What a DUF960 Protein Asks of a Minibinder

A histidine stands out on one helix of this target, a DUF960 family protein from Macrococcus. Its ring offers both a flat face to pack against and nitrogens for hydrogen bonding. The starting design, a 92-residue minibinder, surrounds that ring and pairs its own strands with target strands on either side of the site.

Target sequence: MTKMKAPERYITRGIQGNLSPHLQQILFSLVDTRDNDAEKNGQKADYLSVFHIKRKDKRHIQIKMLQEQPPYNLKYMIQSIEDFKKSKVYVVREDDIDPFYIMLLPTEY

Starting binder: RRELERWEPPFHVRAEAVDEADVRDDAAALARYRERARRLPPGARLLLSDRPDARHVALILSPSGDPDDGTVYVIDREDGPGDPAARRRALQ

Predicted starting complex, target first:
């Protein structure tokens, strides 16, 4: 193996049917960024990330990433014409011997 | 009961920091972002925090690893990522 072990990631059927592969990858990348920044500062990020996705105009989507512990709110404006059917997405880290991530809709939680 | 599918990254990801004076979504700007992105390793998992001083990042998602077939997203971080003091205050 030529690189470090990455945590396994999973999606639900609701995510598969309602969120493009592009958005799936963007959201997982935002979680990775947040977790890496917390780790560099000697902190452990919240196990739950809440994403709100909102069309701002024809060319822009806002993604807001929320966590409760510590309270934190990151906003990203993304230039995209992509449609999406759901406006709220969770990413949950399951803390086990080998931690893994699940992306899911709130109705699947 | 909960049906999960294993997720593999469907794209090779590259990110390039964009100076605020150069934030554009026209064909010439996209060509510059793609050219800069060719210097990044194809298929590398990219953390946006690798560019903490950049407010704008061009993210290129390529199924083949060639930036020319990739979808370009220009991402604006509203928190002003070029201000390390704001991040340090969360630690202090």
């Amino acid at each position: 193996m030529t690189k470090m072990k990455a945590p396994e990631r999973y999606i639900t059927r609701g995510i598969q049917g309602n969120l493009s592969p592009h958005l799936q990858q963007i959201l997982f990348s935002l979680v990775d960024t947040r977790d890496n920044d917390a780790e560099k500062n000697g902190q452990k990020a919240d196990y739950l990330s809440v994403f709100h996705i909102k069309r701002k105009d024809k060319r822009h989507i806002q993604i807001k990433m929320l966590q409760e512990q510590p309270p934190y709110n990151l906003k990203y404006m993304i230039q995209s014409i992509e449609d999406f059917k759901k406006s709220k997405v969770y990413v949950v880290r399951e803390d086990d011997i080998d931690p893994f991530y699940i992306m899911l809709l709130p109705t699947e939680y | 009961r909960r049906e999960l599918e294993r997720w593999e990254p469907p794209f090779h990801v590259r990110a390039e920091a964009v100076d605020e004076a150069d934030v554009r979504d026209d064909a010439a700007a996209l060509a510059r972002y793609r050219e800069r992105a060719r210097r990044l390793p194809p298929g590398a998992r990219l953390l946006l925090s690798d560019r903490p001083d950049a407010r704008h990042v061009a993210l290129i998602l390529s199924p083949s690893g060639d930036p020319d077939d990739g979808t370009v997203y220009v991402i604006d971080r509203e928190d002003g990522p070029g201000d390390p003091a704001a991040r340090r205050r969360a630690l202090q």

Every structure and verdict here is a computer prediction of the interface, with no laboratory measurement behind it. Each variant is built on the best design so far, the incumbent, and compared with it. All changes are in the binder.

1. Problem: Is a variant with tryptophan in place of Arg45 and arginine in place of Leu59 predicted to bind worse than the incumbent? Solution: Yes, far worse, and it cannot be placed reliably on the target. Arg45, in a loop, forms a salt bridge with target Asp32, while Leu59, in the third strand, grazes target Ile26. Lost charge pairing or a new charge beside a hydrophobic residue could each be responsible.

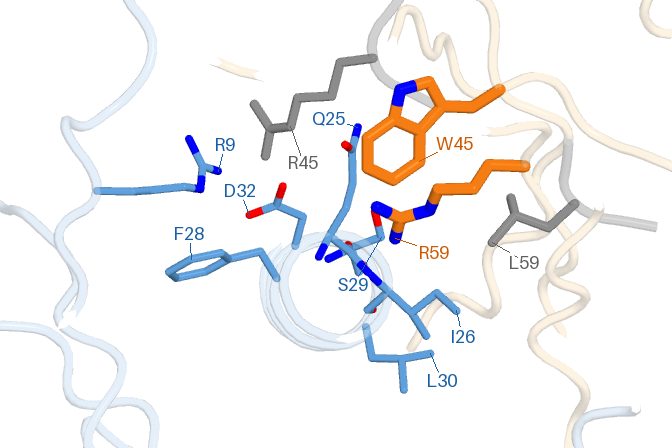
Tryptophan 45 and arginine 59, overlaid on the earlier complex near target Ile26 and Asp32, with old side chains gray, new ones orange and target residues blue. Each close-up shows one of several predicted models, with close polar atoms joined by dashes; a bond that most other predictions lack is treated as absent in the text.

2. Problem: Do glycine in place of Pro9, isoleucine in place of Arg45, threonine in place of Ser49 and serine in place of Arg77 improve predicted affinity? Solution: No, it is poorer, and the binding arrangement becomes uncertain. In the incumbent, Pro9 brushes target Gln25, Arg45 pairs with target Asp32, Ser49 hydrogen-bonds to target Asp37 and Arg77 rests on target Tyr76. No single change can be blamed.

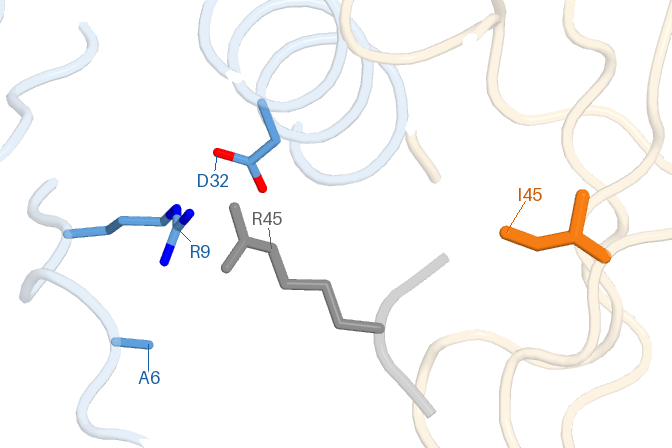
Isoleucine in place of Arg45, overlaid on the earlier complex near target Arg9 and Asp32.

3. Problem: Is glycine in place of Arg24 a predicted gain in affinity? Solution: Yes, and this variant becomes the incumbent. The loop arginine only skims target Gln79, and glycine makes no lasting contact. Binder Tyr73 also loses its hydrogen bond to target Glu82. The contacts don't explain the gain, though glycine may let the loop bend more comfortably.

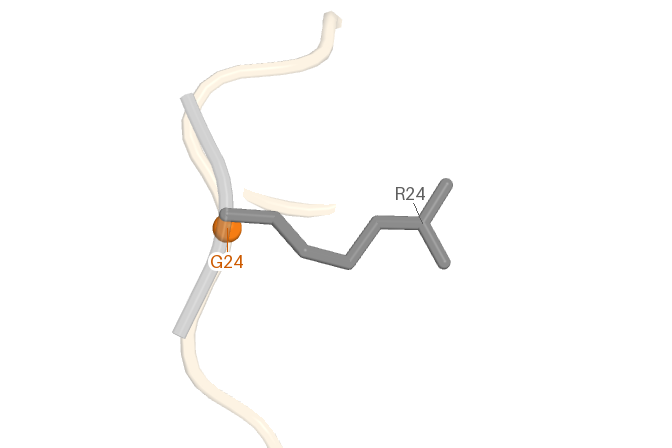
Glycine in place of Arg24, with no target residue near enough to show.

4. Problem: Does methionine in place of Asp76 weaken modelled binding? Solution: No, the two are comparable, and the incumbent stays. This position in the fourth strand bonds backbone to backbone with target Met77. Methionine keeps that bond and adds packing against the same residue, to no evident benefit. The backbone pairing probably matters more than the extra hydrophobic surface.

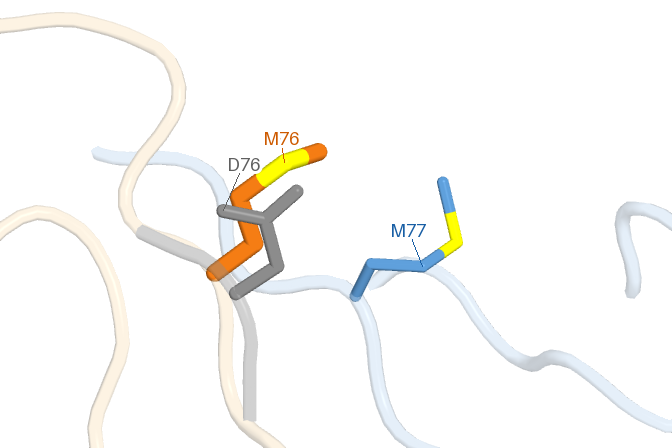
Methionine in place of Asp76, beside target Met77.

5. Problem: Do serine in place of Asp50 and leucine in place of Ala90 give better expected affinity? Solution: No, poorer. Loop position 50 trades a salt bridge with target Lys40 for a hydrogen bond to target Asp37. Position 90, in the second helix, has no persistent contact either way, and binder Tyr73 regains its bond to target Glu82. The lost charge pair may cost something, but so may the bulkier leucine.

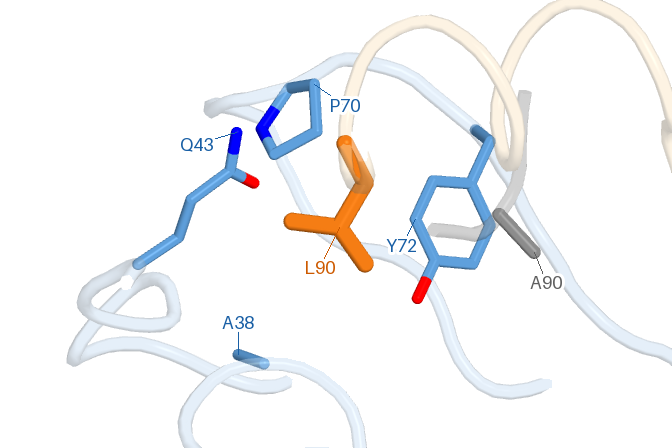
Leucine in place of Ala90 near target Pro70 and Tyr72, with the old binder overlaid on the new complex.

6. Problem: Are leucine in place of Glu5 and tyrosine in place of Ile75 a predicted gain? Solution: No, they reduce affinity. Leu5 keeps the first strand's backbone bond to target Ile11 and adds packing on target Ile11, Arg13 and Gln16. Tyr75 lies against target Tyr76 and Ile78, as isoleucine does. Elsewhere, binder Leu4 leaves target Thr12 and binder Asp50 loses target Lys40, so the larger or greasier side chains may unsettle the wider fit.

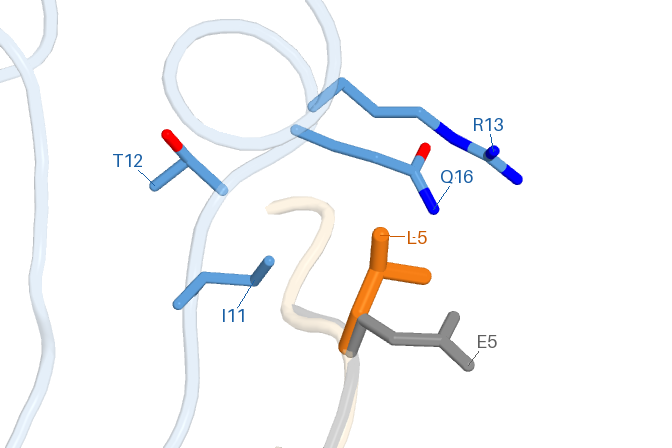
Leucine in place of Glu5, beside target Ile11, Arg13 and Gln16.

7. Problem: Is the variant with alanine in place of Leu61 expected to bind worse? Solution: Yes, worse. From the third strand, leucine reaches target His22 and Gln25, whereas alanine scarcely meets the histidine. With only one change in play, the likely explanation is lost packing: a methyl group is too short to fill the space against the target helix.

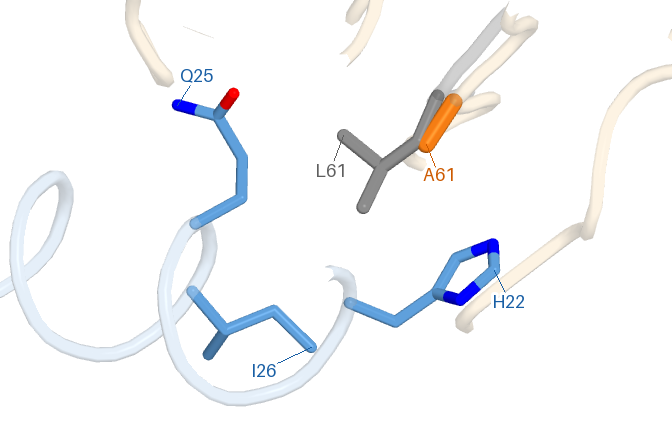
Alanine in place of Leu61, facing target His22, Gln25 and Ile26.

8. Problem: Do alanine in place of Ser49 and valine in place of Ala58 improve modelled affinity? Solution: Yes, and both are carried forward. Ser49 hydrogen-bonds to target Asn36 in the incumbent, while alanine packs on target Asp32 and bonds through its backbone to target Thr33. Val58 makes no regular target contact but may stabilize the third strand, since valine suits sheets. Binder Tyr73 recovers its bond to target Glu82, while binder Arg45 and Asp50 lose their salt bridges, which therefore look dispensable. Either change could account for the gain.

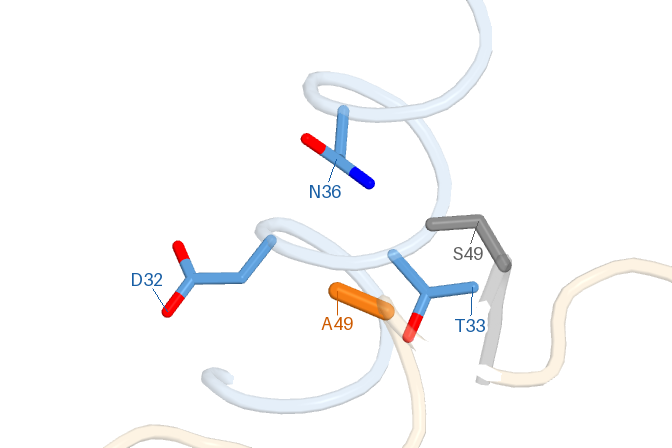
Alanine in place of Ser49 near target Asp32, Thr33 and Asn36, with the old binder overlaid on the new complex.

9. Problem: Do isoleucine in place of Arg14, alanine in place of Pro41, proline in place of Ala44 and phenylalanine in place of Arg51 bring a predicted gain? Solution: Yes, affinity improves, and all four are kept. Only Pro44 reaches the target, just brushing its Gln25. New packing appears elsewhere: binder Asp25 on target Arg59, binder Leu47 on target Asp32 and binder Leu48 on target Tyr76. The changes may act together by reshaping the binder's loops.

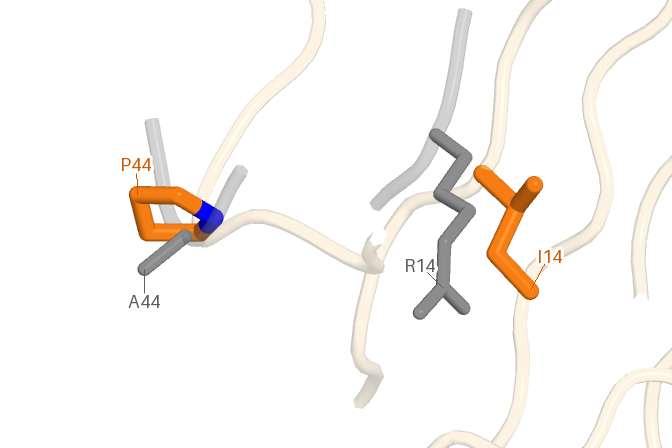
Proline in place of Ala44 and isoleucine in place of Arg14, with no target residue near enough to show.

10. Problem: Do glutamine in place of Leu46 and valine in place of Ala90 make a weaker predicted binder? Solution: Yes. Leu46 sits against target Ser29, a contact the polar glutamine gives up. Val90 packs on target Tyr72, but binder Leu47 loses target Asp32 and binder Leu48 its backbone bond to target Thr33. The leucine loop seems to loosen, although enlarging Ala90 could also contribute.

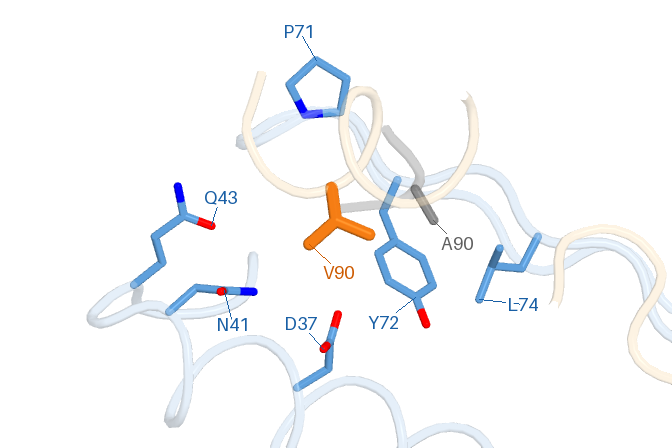
Valine in place of Ala90, near target Pro71 and Tyr72.

11. Problem: Does tyrosine in place of Phe11 give better computed affinity? Solution: No, about equal, so phenylalanine stays. Both rings, held on a loop, cover target Pro21, His22 and Gln25. Tyrosine adds a hydrogen bond to that histidine, while binder Thr71 stops packing on it. The shared aromatic ring appears to do the useful work.

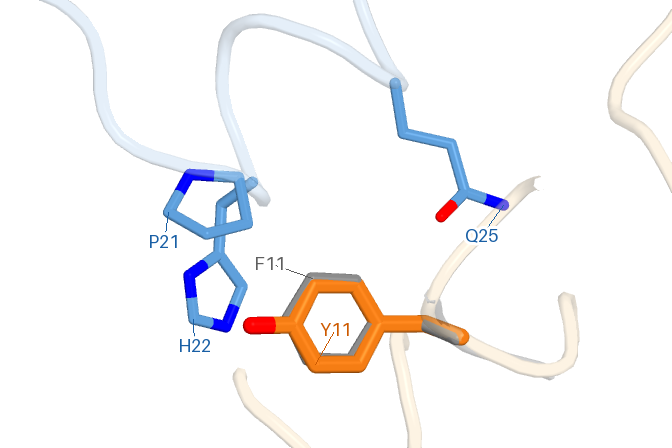
Tyrosine in place of Phe11, against target Pro21, His22 and Gln25.

12. Problem: Are leucine in place of Trp7 and tyrosine in place of Glu78 a modelled gain? Solution: No, affinity falls sharply. The loop tryptophan spreads across target Arg9, Tyr10, Ile11, Gln24, Gln25 and Phe28, and hydrogen-bonds to that Gln24. Leucine retains only target Arg9 and Phe28. Tyr78 adds contacts with target Gln62, Lys75 and Tyr76, which fail to rescue the variant. Losing the broad indole ring is the likelier cause, though it is not tested alone.

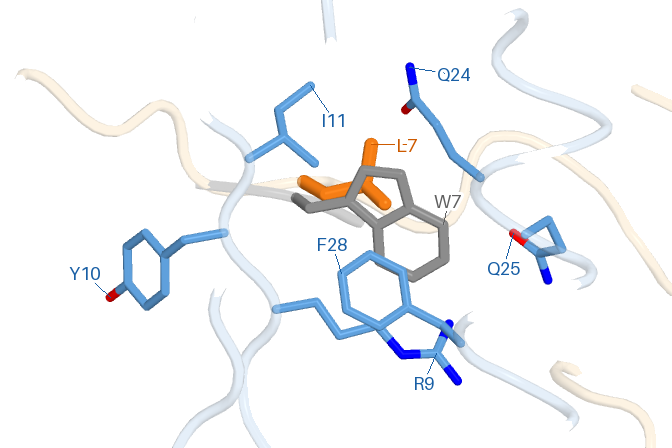
Leucine in place of Trp7, among target Arg9, Tyr10, Ile11, Gln24, Gln25 and Phe28.

13. Problem: Is alanine in place of Glu3 worse for predicted binding? Solution: No, it is comparable, and the incumbent stands. Either residue, just ahead of the first strand, rests on target Arg13. The starting design's salt bridge here is already absent in the incumbent, so the negative charge seems to add little.

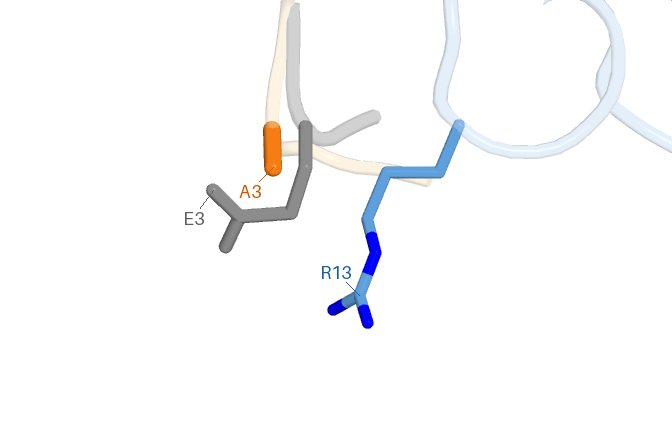
Alanine in place of Glu3, beside target Arg13.

14. Problem: Do asparagine in place of Pro10, histidine in place of Phe11, phenylalanine in place of Leu47 and serine in place of Asp76 improve expected affinity? Solution: No, it is far poorer, with no dependable bound structure. Pro10 and Phe11 normally cover target Pro21 and Gln25, Leu47 meets target Asp32, and Asp76 pairs with target Met77. Making the first two more polar plausibly weakens their packing, but the effects cannot be separated.

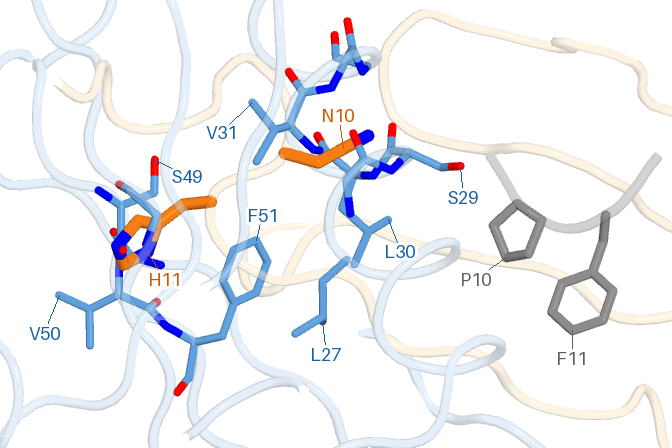
Histidine 11 and asparagine 10, overlaid on the earlier complex, with target residues including Phe28, Ser29 and Asp32.

15. Problem: Are asparagine in place of Glu5 and lysine in place of Leu48 a computed gain? Solution: No, they greatly reduce affinity. Asn5 preserves the bonds to target Ile11 and Gln16. Lys48 abandons leucine's packing on target Thr33 and Tyr76 and its backbone bond to that threonine, and binder Leu47 slips off target Asp32. This points to position 48, where a charged side chain probably suits the snug hydrophobic contact poorly.

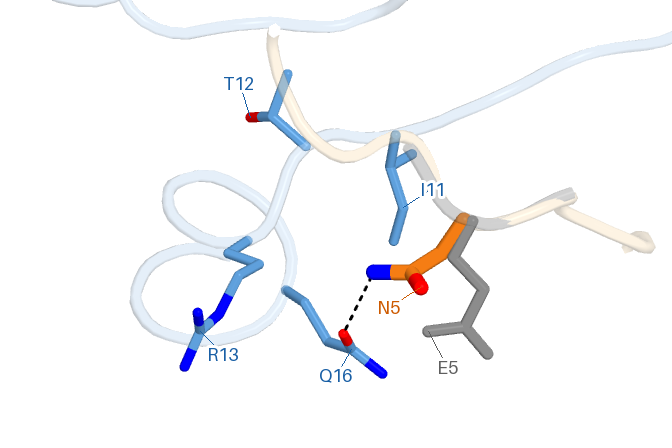
Asparagine in place of Glu5, beside target Ile11 and Gln16.

16. Problem: Do asparagine in place of both Phe11 and Arg45, glutamine in place of Asp25 and phenylalanine in place of Arg77 weaken predicted binding? Solution: Yes, by a wide margin. Asn11 hydrogen-bonds to target Gln25 but no longer covers target Pro21 and His22. Binder position 25 trades its salt bridge with target Arg59 for contact with target Gln79. Position 45 remains marginal, and Phe77 still lies on target Tyr76. The missing ring at 11 and the missing salt bridge are both suspects.

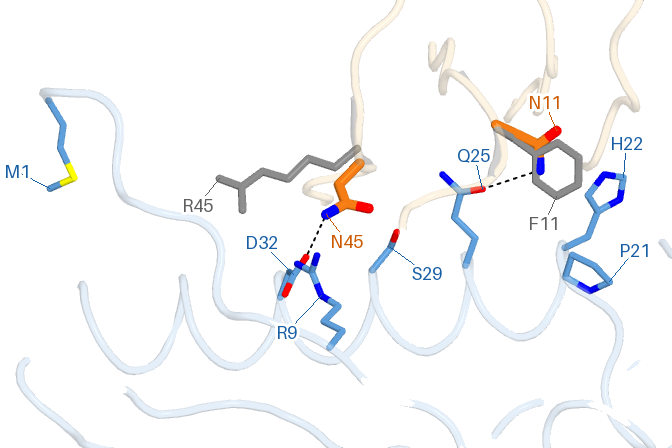
Asparagine in place of Phe11 and Arg45, near target Pro21, His22, Gln25 and Asp32.

17. Problem: Do arginine in place of Leu4, isoleucine in place of Phe11, alanine in place of Leu61 and aspartate in place of Glu78 improve modelled affinity? Solution: No, it is much poorer. Arg4 keeps target Tyr10 and Ile102 but swaps target Thr12 for Phe100, and Asp78 leaves target Met77. Ile11 and Ala61 both lose hold of the target, and binder Thr71 loses its bond to target His22. Stripping the packing around that histidine probably contributes, as alanine at 61 is already unfavorable alone.

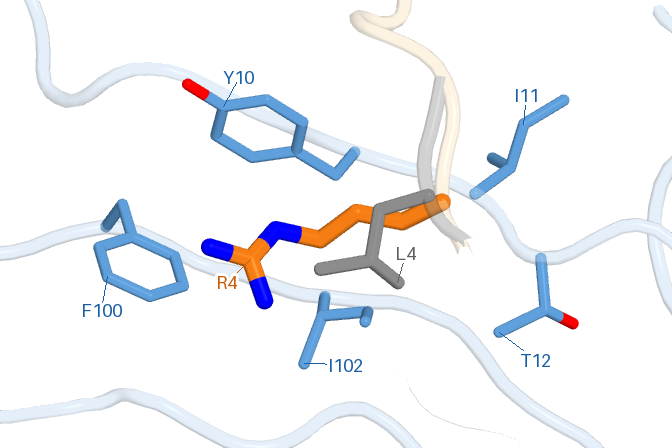
Arginine in place of Leu4, near target Tyr10, Thr12, Phe100 and Ile102.

The best design is variant 9, predicted to bind far better than the start, with a confidently modelled interface. It carries Ile14, Gly24, Ala41, Pro44, Ala49, Phe51 and Val58.

Final binder: RRELERWEPPFHVIAEAVDEADVGDDAAALARYRERARRLAPGPRLLLADFPDARHVVLILSPSGDPDDGTVYVIDREDGPGDPAARRRALQ

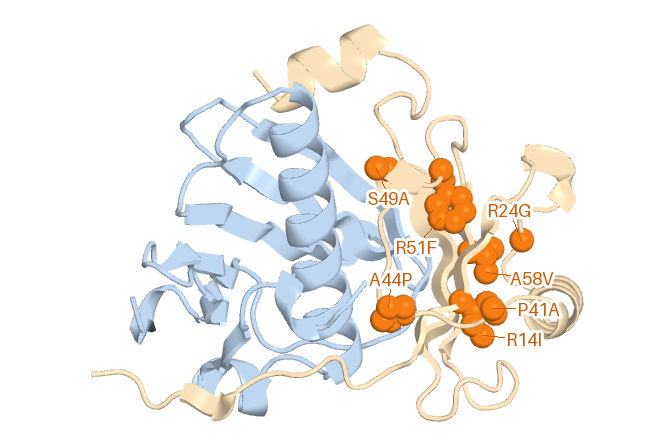
The final complex, with the target pale blue, the binder pale orange and side chains that differ from the start shown as orange spheres.

The predictions favor a binder that pairs backbones with target Arg9 and Ile11 on one side and target Met77 and Gln79 on the other, and covers the helix between them. That coverage calls for a broad tryptophan at binder position 7, phenylalanine or tyrosine at 11, and leucine's reach at 61, with binder Thr71 and Tyr73 completing the surround of target His22. Binder leucines 46 to 48 supply hydrophobic contact along target Ser29, Asp32, Thr33 and Tyr76.

The computed results argue against shrinking those anchors or making them polar, although most such changes are tested only in combination. Extra packing at binder position 76 or an extra hydrogen bond at 11 brings no predicted benefit, and several peripheral salt bridges appear expendable. The favored changes lie mostly outside direct contact, which suggests keeping the anchors and refining the loops and strands that hold them in place.